The target is an ANTAR domain-containing protein from Mycobacteriaceae.

Target sequence: MGGQVLRVSLSPTVTSLTESALADEILLLASISRLQALAGQHAIIAALMGRLGRDPAATLSFLERDLGLPSPQSVTEVRAEVFANRYYSDSA

Starting nanobody, numbered sequentially along the chain: QLQLVESGGGLVQAGGSMRLSCAASRNIANDFVGWHRQAPGKQRELVAKIVLAITYYADSVKGRFTISRDNTKNTVYLQMNSLKVEDTAVYYCAAGLSPDSWSYWGQGTQVTVSS

The two are predicted to dock like this:
């Protein structure tokens, strides 16, 4: 079932700032979701080529350079960076 | 192959604003693109990076600099506000296929912030 993005309002008294911040969060989540979908395509094709006996390093190069698909590891690193930047509270 | 050309640098007074542009020779909509800078005698440092709508900023520039892109022009921008003398550097645009693997570099544009 495909869904649509719904606007969520937290309170009438904090509408303008909250709405802008929420819009930015939705765009960020959409970007992460798109990277994850591209990485899913990468993973599926990599698994298929592995089953066909293709060299893993050659497969990685093909997926990244020729198809422009980020690896799942690259997207994991992006997500970790985003969480660190948004939930970072103390220096280690 | 990818060529990157920076523009928009120059002299600006402290507190001022400046926008740098990085024009790419091909579509870079899904590439990881970053702005780096190198002050005299210092190592090159990452200033900001972008992929899709996901952005990252160095702590020294957060709230003052904004990275953005215009995919119709194959161009990435760095809007620099509230400039400080310590922002003086050569600014480089870089691109790659993973978050911190910069395979392509521009030649740089000088930004000089005077007090």
């Amino acid at each position: 079932m495909g869904g649509q993005v719904l606007r969520v309002s937290l309170s009438p008294t904090v509408t303008s700032l909250t709405e802008s911040a929420l819009a930015d969060e939705i765009l960020l989540l959409a970007s992460i979701s798109r990277l994850q979908a591209l990485a899913g395509q990468h993973a599926i094709i990599a698994a298929l080529m592995g089953r066909l006996g293709r060299d893993p390093a050659a497969t990685l190069s093909f997926l990244e350079r020729d198809l422009g698909l980020p690896s799942p590891q690259s997207v994991t690193e992006v997500r970790a960076e985003v969480f660190a930047n948004r939930y970072y509270s103390d220096s280690a | 192959q990818l060529q990157l050309v920076e523009s928009g640098g120059g002299l600006v007074q402290a507190g001022g604003s400046m926008r740098l542009s990085c024009a790419a020779s091909r579509n870079i909509a899904n590439d990881f693109v970053g702005w780096h800078r190198q002050a005299p005698g210092k190592q090159r440092e990452l200033v900001a990076k972008i992929v899709l709508a996901i952005t990252y900023y160095a702590d020294s520039v957060k709230g003052r600099f904004t990275i953005s892109r215009d995919n119709t022009k194959n161009t990435v921008y760095l809007q620099m506000n509230s400039l400080k003398v310590e922002d003086t550097a050569v600014y480089y645009c870089a691109a790659g296929l993973s978050p911190d693997s910069w395979s392509y570099w521009g030649q740089g544009t000088q930004v000089t912030v005077s007090s």

All structures and binding effects described here are computed predictions, not laboratory measurements.

## Mutant 1: L52Q and S98D

The L52Q/S98D variant seems, by prediction, to bind less strongly than the starting design, our first template. In the template, binder Leu52 in CDR2 rests against the target's helical Ser31, Arg34 and Leu35, while Ser98 in CDR3 grazes target Ser74. The mutant cannot be placed reliably on the target. Losing a hydrophobic contact and adding an acid could both contribute, but their effects cannot be separated.

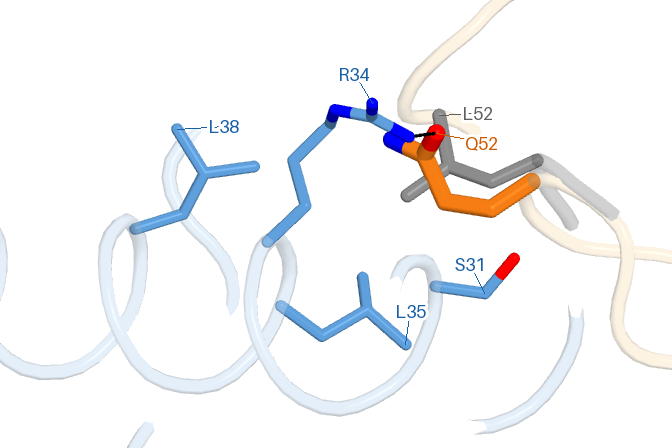
L52Q beside target Ser31, Arg34 and Leu35, with the old side chain gray, the new one orange and target residues blue. In every panel, a dashed line is a polar contact in that particular model; the text follows the consensus of the predictions, so the two can differ.

## Mutant 2: S98R

Variant S98R has lower predicted affinity than the template. A long, charged side chain replaces the serine that brushes target Ser74, and no dependable binding geometry emerges, so contacts cannot explain the loss.

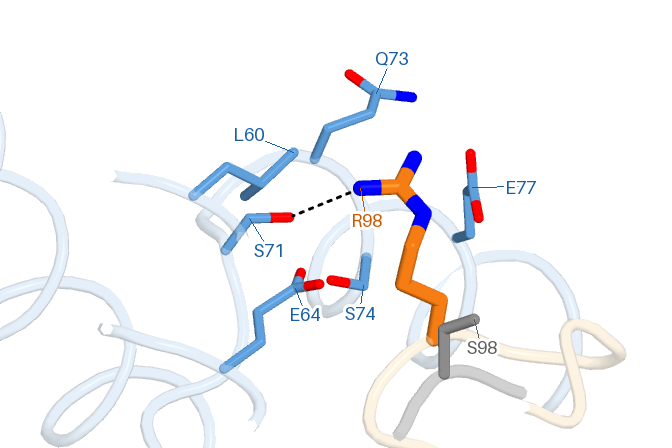
S98R with target Leu60, Glu64, Ser74 and Glu77.

## Mutant 3: V51F and P99R

The complex bearing V51F and P99R is predicted to be looser than the template's. Binder Val51 in CDR2 originally meets target Leu35, and Pro99 in CDR3 lies against target Ser74 and Val78. Both replacements are larger and may crowd these helices, but the mutant's placement is uncertain and neither can be blamed alone.

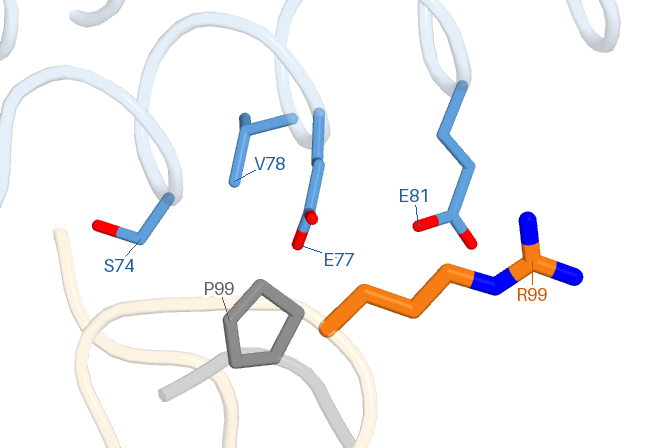
P99R with target Ser74, Glu77, Val78 and Glu81.

## Mutant 4: I54H

The I54H variant appears in the prediction to bind less strongly than the template. Binder Ile54 in CDR2 nestles among target Leu28, Ser31, Ile32 and Val78. With histidine there is no well-defined complex, plausibly because a polar ring suits this largely aliphatic patch poorly.

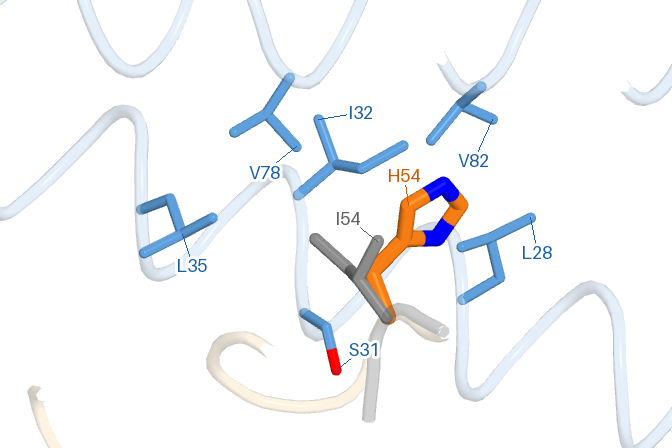
I54H laid onto the template's pose, with target Leu28, Ser31, Ile32 and Val78.

## Mutant 5: Y56F

For variant Y56F, computed affinity is higher than the template's. Binder Tyr56 in CDR2 only skims target Asn85, whereas phenylalanine packs against target Glu81 and Val82. Removing the hydroxyl probably lets the ring settle onto this helix without burying a polar group. This mutant becomes the template.

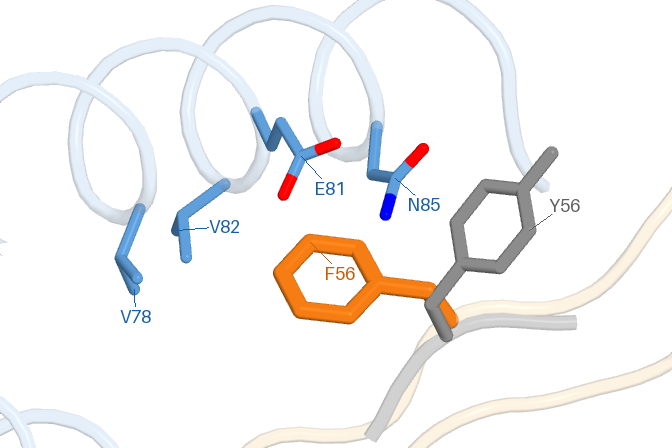
Y56F with target Glu81, Val82 and Asn85.

## Mutant 6: S98R with Phe56 present

With S98R added to the new template, the modelled complex is tighter. Binder Arg98 trades serine's marginal contact with target Ser74 for packing and a salt bridge with target Glu64, although binder Ala53 and Ile54 lose contact with target Leu27 and Val78, respectively.

The same mutation is unfavorable in mutant 2, which differs only at position 56. Phe56 may steady the interface enough for the salt bridge to form, so a rejected mutation can merit retesting on a new background. S98R is carried forward.

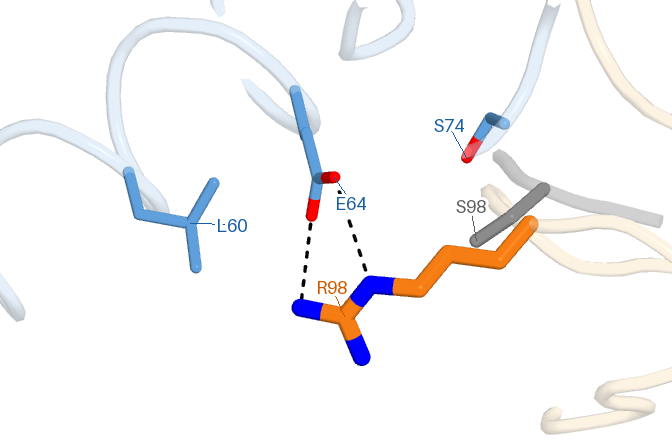
S98R with target Leu60, Glu64 and Ser74.

## Mutant 7: R98E

The R98E variant is expected to bind less strongly than the template. Binder Glu98 makes a hydrogen bond to target Ser71, but the salt bridge to target Glu64 gives way to two neighboring negative charges. That reversal probably outweighs the new bond.

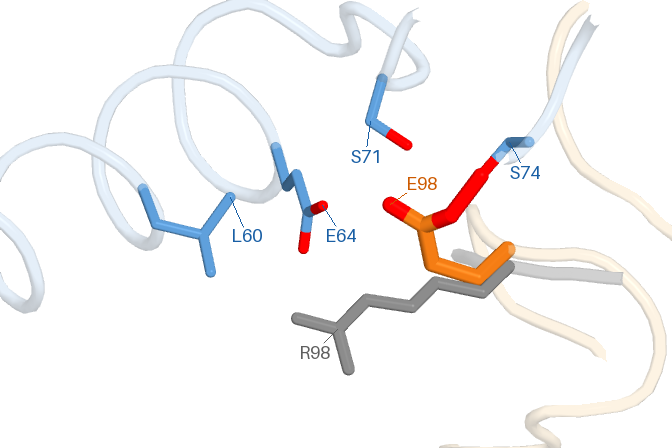
R98E with target Glu64, Ser71 and Ser74.

## Mutant 8: F56K

Variant F56K has far lower predicted affinity than the template. Binder Phe56 lies against target Glu81 and Val82, while the lysine mutant finds no convincing placement. Although Glu81 might seem to invite a positive charge, this position evidently favors nonpolar packing, and binder Lys49 already offers that glutamate a partner.

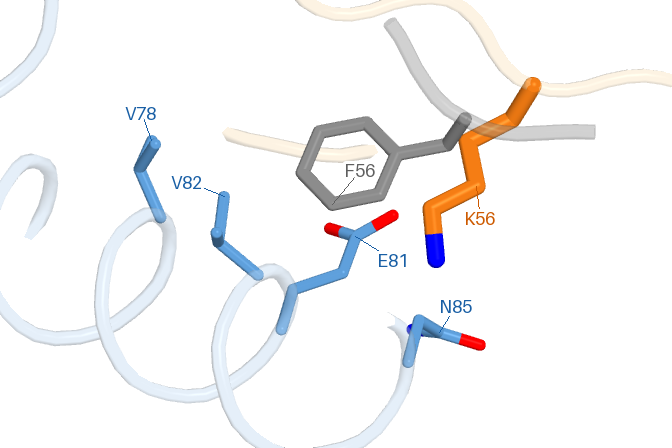
F56K with target Val78, Glu81 and Val82.

## Mutant 9: R98Y

The complex bearing R98Y is computed to be far looser than the template's, and its geometry is uncertain. Tyrosine cannot reproduce the salt bridge from binder Arg98 to target Glu64, and its rigid ring may fit poorly where a flexible chain lay.

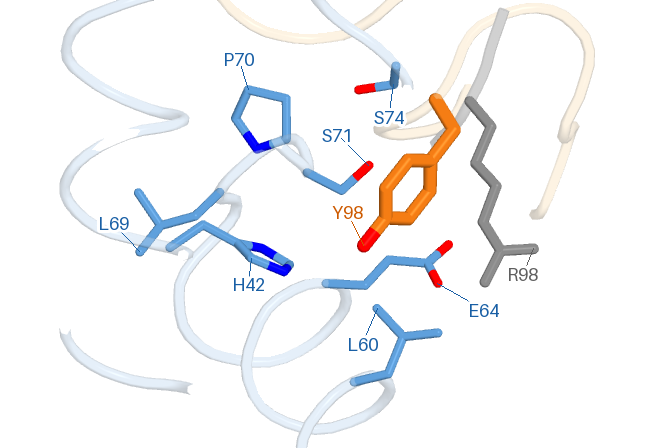
R98Y with target His42, Leu60, Glu64 and Ser74.

## Mutant 10: L97E

The prediction suggests that the L97E variant binds far less strongly than the template. Binder Leu97 in CDR3 leans on target Glu64 and Arg65. Glutamate yields no reliable pose, perhaps because it sacrifices nonpolar packing and brings a negative charge toward Glu64.

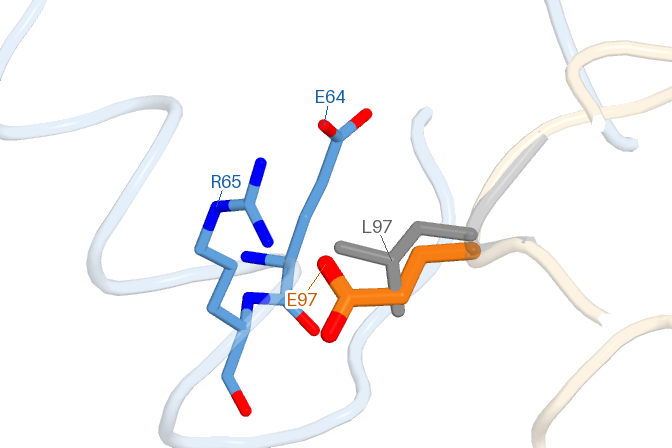
L97E laid onto the template's pose, with target Glu64 and Arg65.

## Mutant 11: F56M

Variant F56M falls below the template in predicted affinity. Binder Met56 keeps the contact with target Glu81 but loses target Val82. A flexible hydrophobic chain apparently covers this helix less well than a flat ring.

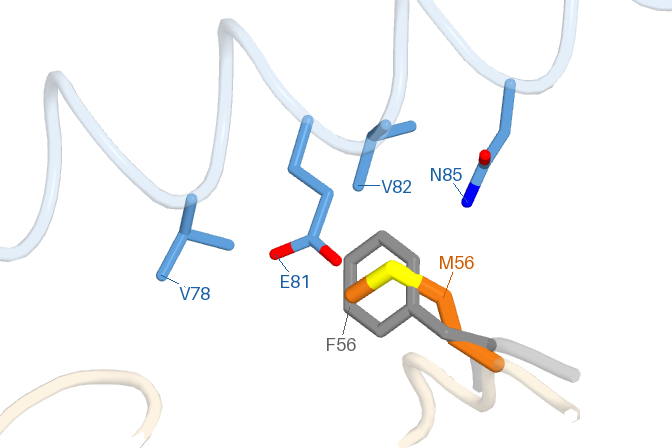
F56M with target Glu81, Val82 and Asn85.

## Mutant 12: R98T

With R98T, the modelled complex is looser than the template's. Binder Thr98 touches target Ser74 instead of pairing with Glu64, and binder Ile54 loses contact with target Ile32. Together with the glutamate and tyrosine results, this points to the value of arginine's reach and charge in this background.

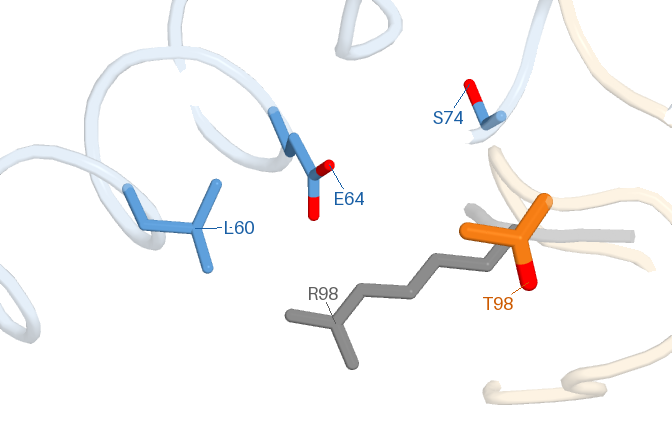
R98T with target Leu60, Glu64 and Ser74.

## Mutant 13: P99T

The P99T variant is predicted to bind less strongly than the template. Binder Pro99 sits against target Ser74 and Glu77, whereas threonine only grazes target Glu77, Val78 and Glu81. Binder Asn30 gains contact with target Leu38, and binder Asp100 no longer lies close to target Glu81, but these changes do not compensate. Proline may contribute both packing and a constrained loop shape.

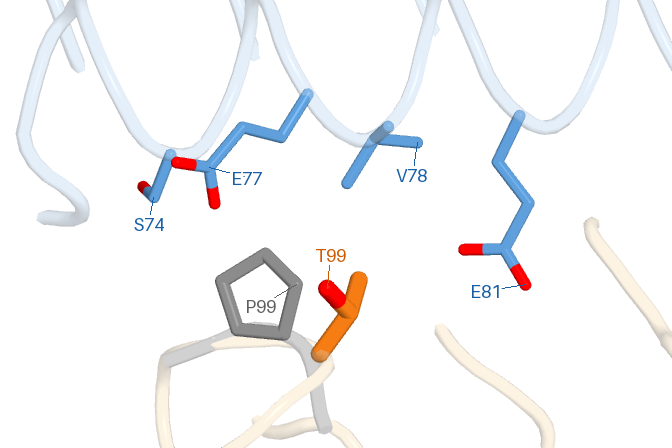
P99T with target Ser74, Glu77, Val78 and Glu81.

## Mutant 14: N30Y

Variant N30Y has a computed affinity similar to the template's. Binder Asn30 in CDR1 scarcely reaches target Gly68, while tyrosine hydrogen-bonds to target Arg34 and packs against it and Leu38. Binder Ala53 also regains target Leu27. The added contacts bring no clear benefit, for reasons the structure does not reveal, and the template keeps Asn30.

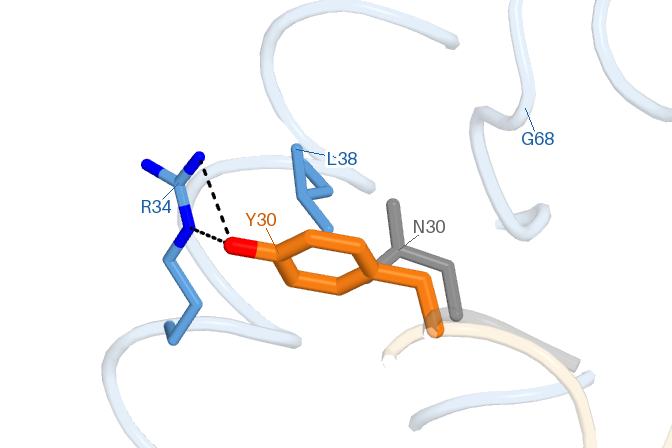
N30Y with target Arg34, Leu38 and Gly68.

## Mutant 15: F56V

The complex bearing F56V is expected to be looser than the template's. Binder Val56 meets target Glu81 and Asn85 but misses Val82, while binder Ile54 and Pro99 regain target Val78. As with methionine, the loss suggests that spanning both Glu81 and Val82 matters.

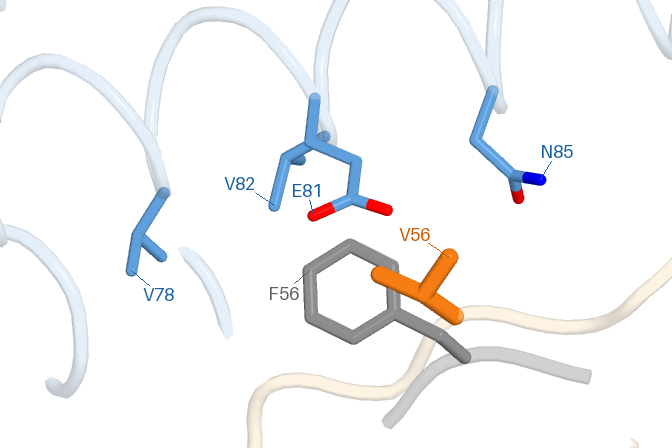
F56V with target Val78, Glu81, Val82 and Asn85.

## Mutant 16: L97M and Y104D

The L97M/Y104D variant seems, by prediction, to bind more strongly than the template. Where binder Leu97 meets target Glu64 and Arg65, methionine keeps Glu64 and extends to the target loop at Gly68, Leu69 and Pro70. Also in CDR3, Tyr104 brushes target Arg65, whereas Asp104 has no consistent partner. Binder Asn30 and Pro99 gain target Leu38 and Val78, respectively.

Methionine's reach is a tempting explanation, but neither mutation is tested alone. Both enter the template.

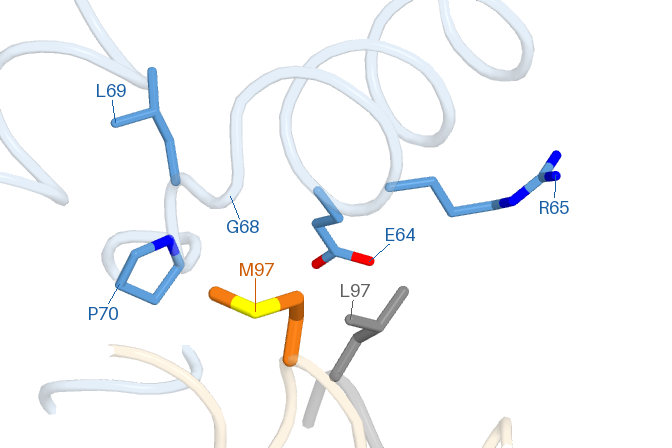
L97M with target Glu64, Arg65, Gly68, Leu69 and Pro70.

## Mutant 17: N30F

Variant N30F has lower predicted affinity than the template. Binder Asn30 already touches target Leu38. Phenylalanine adds target Arg34, but binder Met97 loses target Pro70. The ring may shift the binder without offering tyrosine's compensating hydrogen bond, though the two aromatics are tested on different templates.

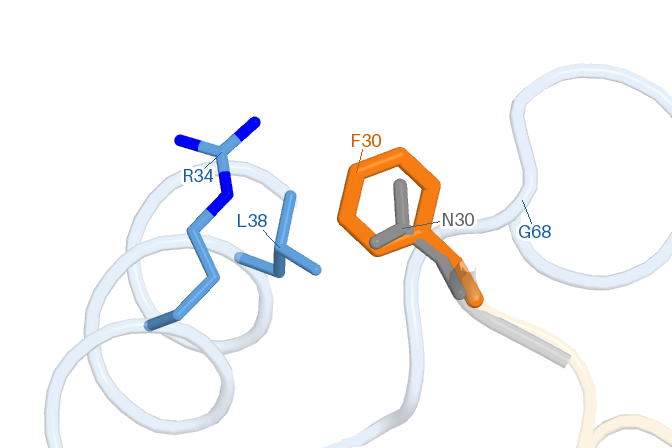
N30F with target Arg34, Leu38 and Gly68.

## Mutant 18: D100N

The complex bearing D100N is predicted to be tighter than the template's. Binder Asp100 in CDR3 holds a negative charge near target Glu81. Asparagine, similar in size but neutral, hydrogen-bonds to that glutamate, probably turning a repulsion into an attraction. The mutation is kept.

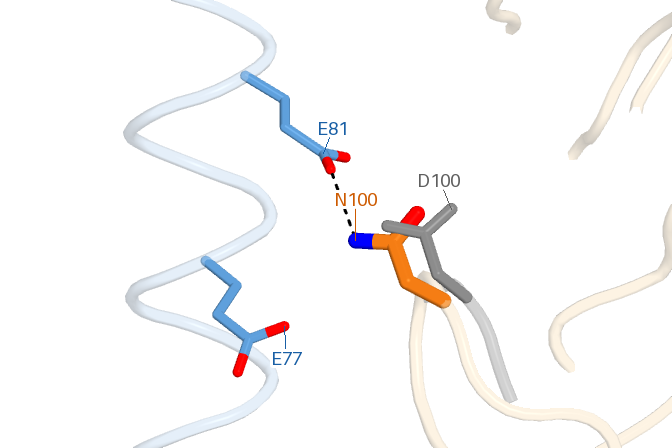
D100N with target Glu77 and Glu81.

## What the predictions favor

Mutant 18 is the best design overall. It carries Y56F, L97M, S98R, D100N and Y104D, and is predicted to bind far better than the starting nanobody.

Final sequence: QLQLVESGGGLVQAGGSMRLSCAASRNIANDFVGWHRQAPGKQRELVAKIVLAITFYADSVKGRFTISRDNTKNTVYLQMNSLKVEDTAVYYCAAGMRPNSWSDWGQGTQVTVSS

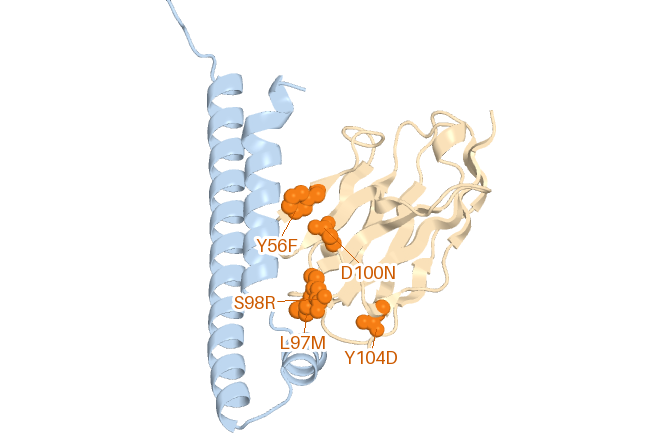
The final complex, with the target pale blue, the binder pale orange and side chains that differ from the start as orange spheres.

In CDR2, the predictions favor nonpolar side chains against the target's helices. Binder Val51, Leu52 and Ile54 cover target Leu28, Ser31, Arg34 and Leu35, and the backbone of binder Ala53 hydrogen-bonds to Ser31. Phenylalanine is the best residue tried at binder position 56, spanning target Glu81 and Val82, while binder Lys49 forms a salt bridge with Glu81. In CDR1, Phe32 meets target Val78 and Asn30 meets target Leu38, with no gain from an aromatic ring at position 30.

In CDR3, they favor side chains that complement the target's acids: arginine at 98 for target Glu64, once Phe56 is present, and a neutral amide at 100 for target Glu81. Between them, Pro99 rests on target Ser74, Glu77 and Val78. Binder Met97 and Asp104 are supported only as a pair. In the final model, Met97 reaches the target loop, while Asp104 forms a salt bridge with target Arg65, which also hydrogen-bonds to binder Ser103.

The predictions disfavor acids at binder positions 97, 98 and 100, histidine at 54 and threonine at 99. The largest computed losses come from lysine at 56, glutamate at 97 and tyrosine at 98.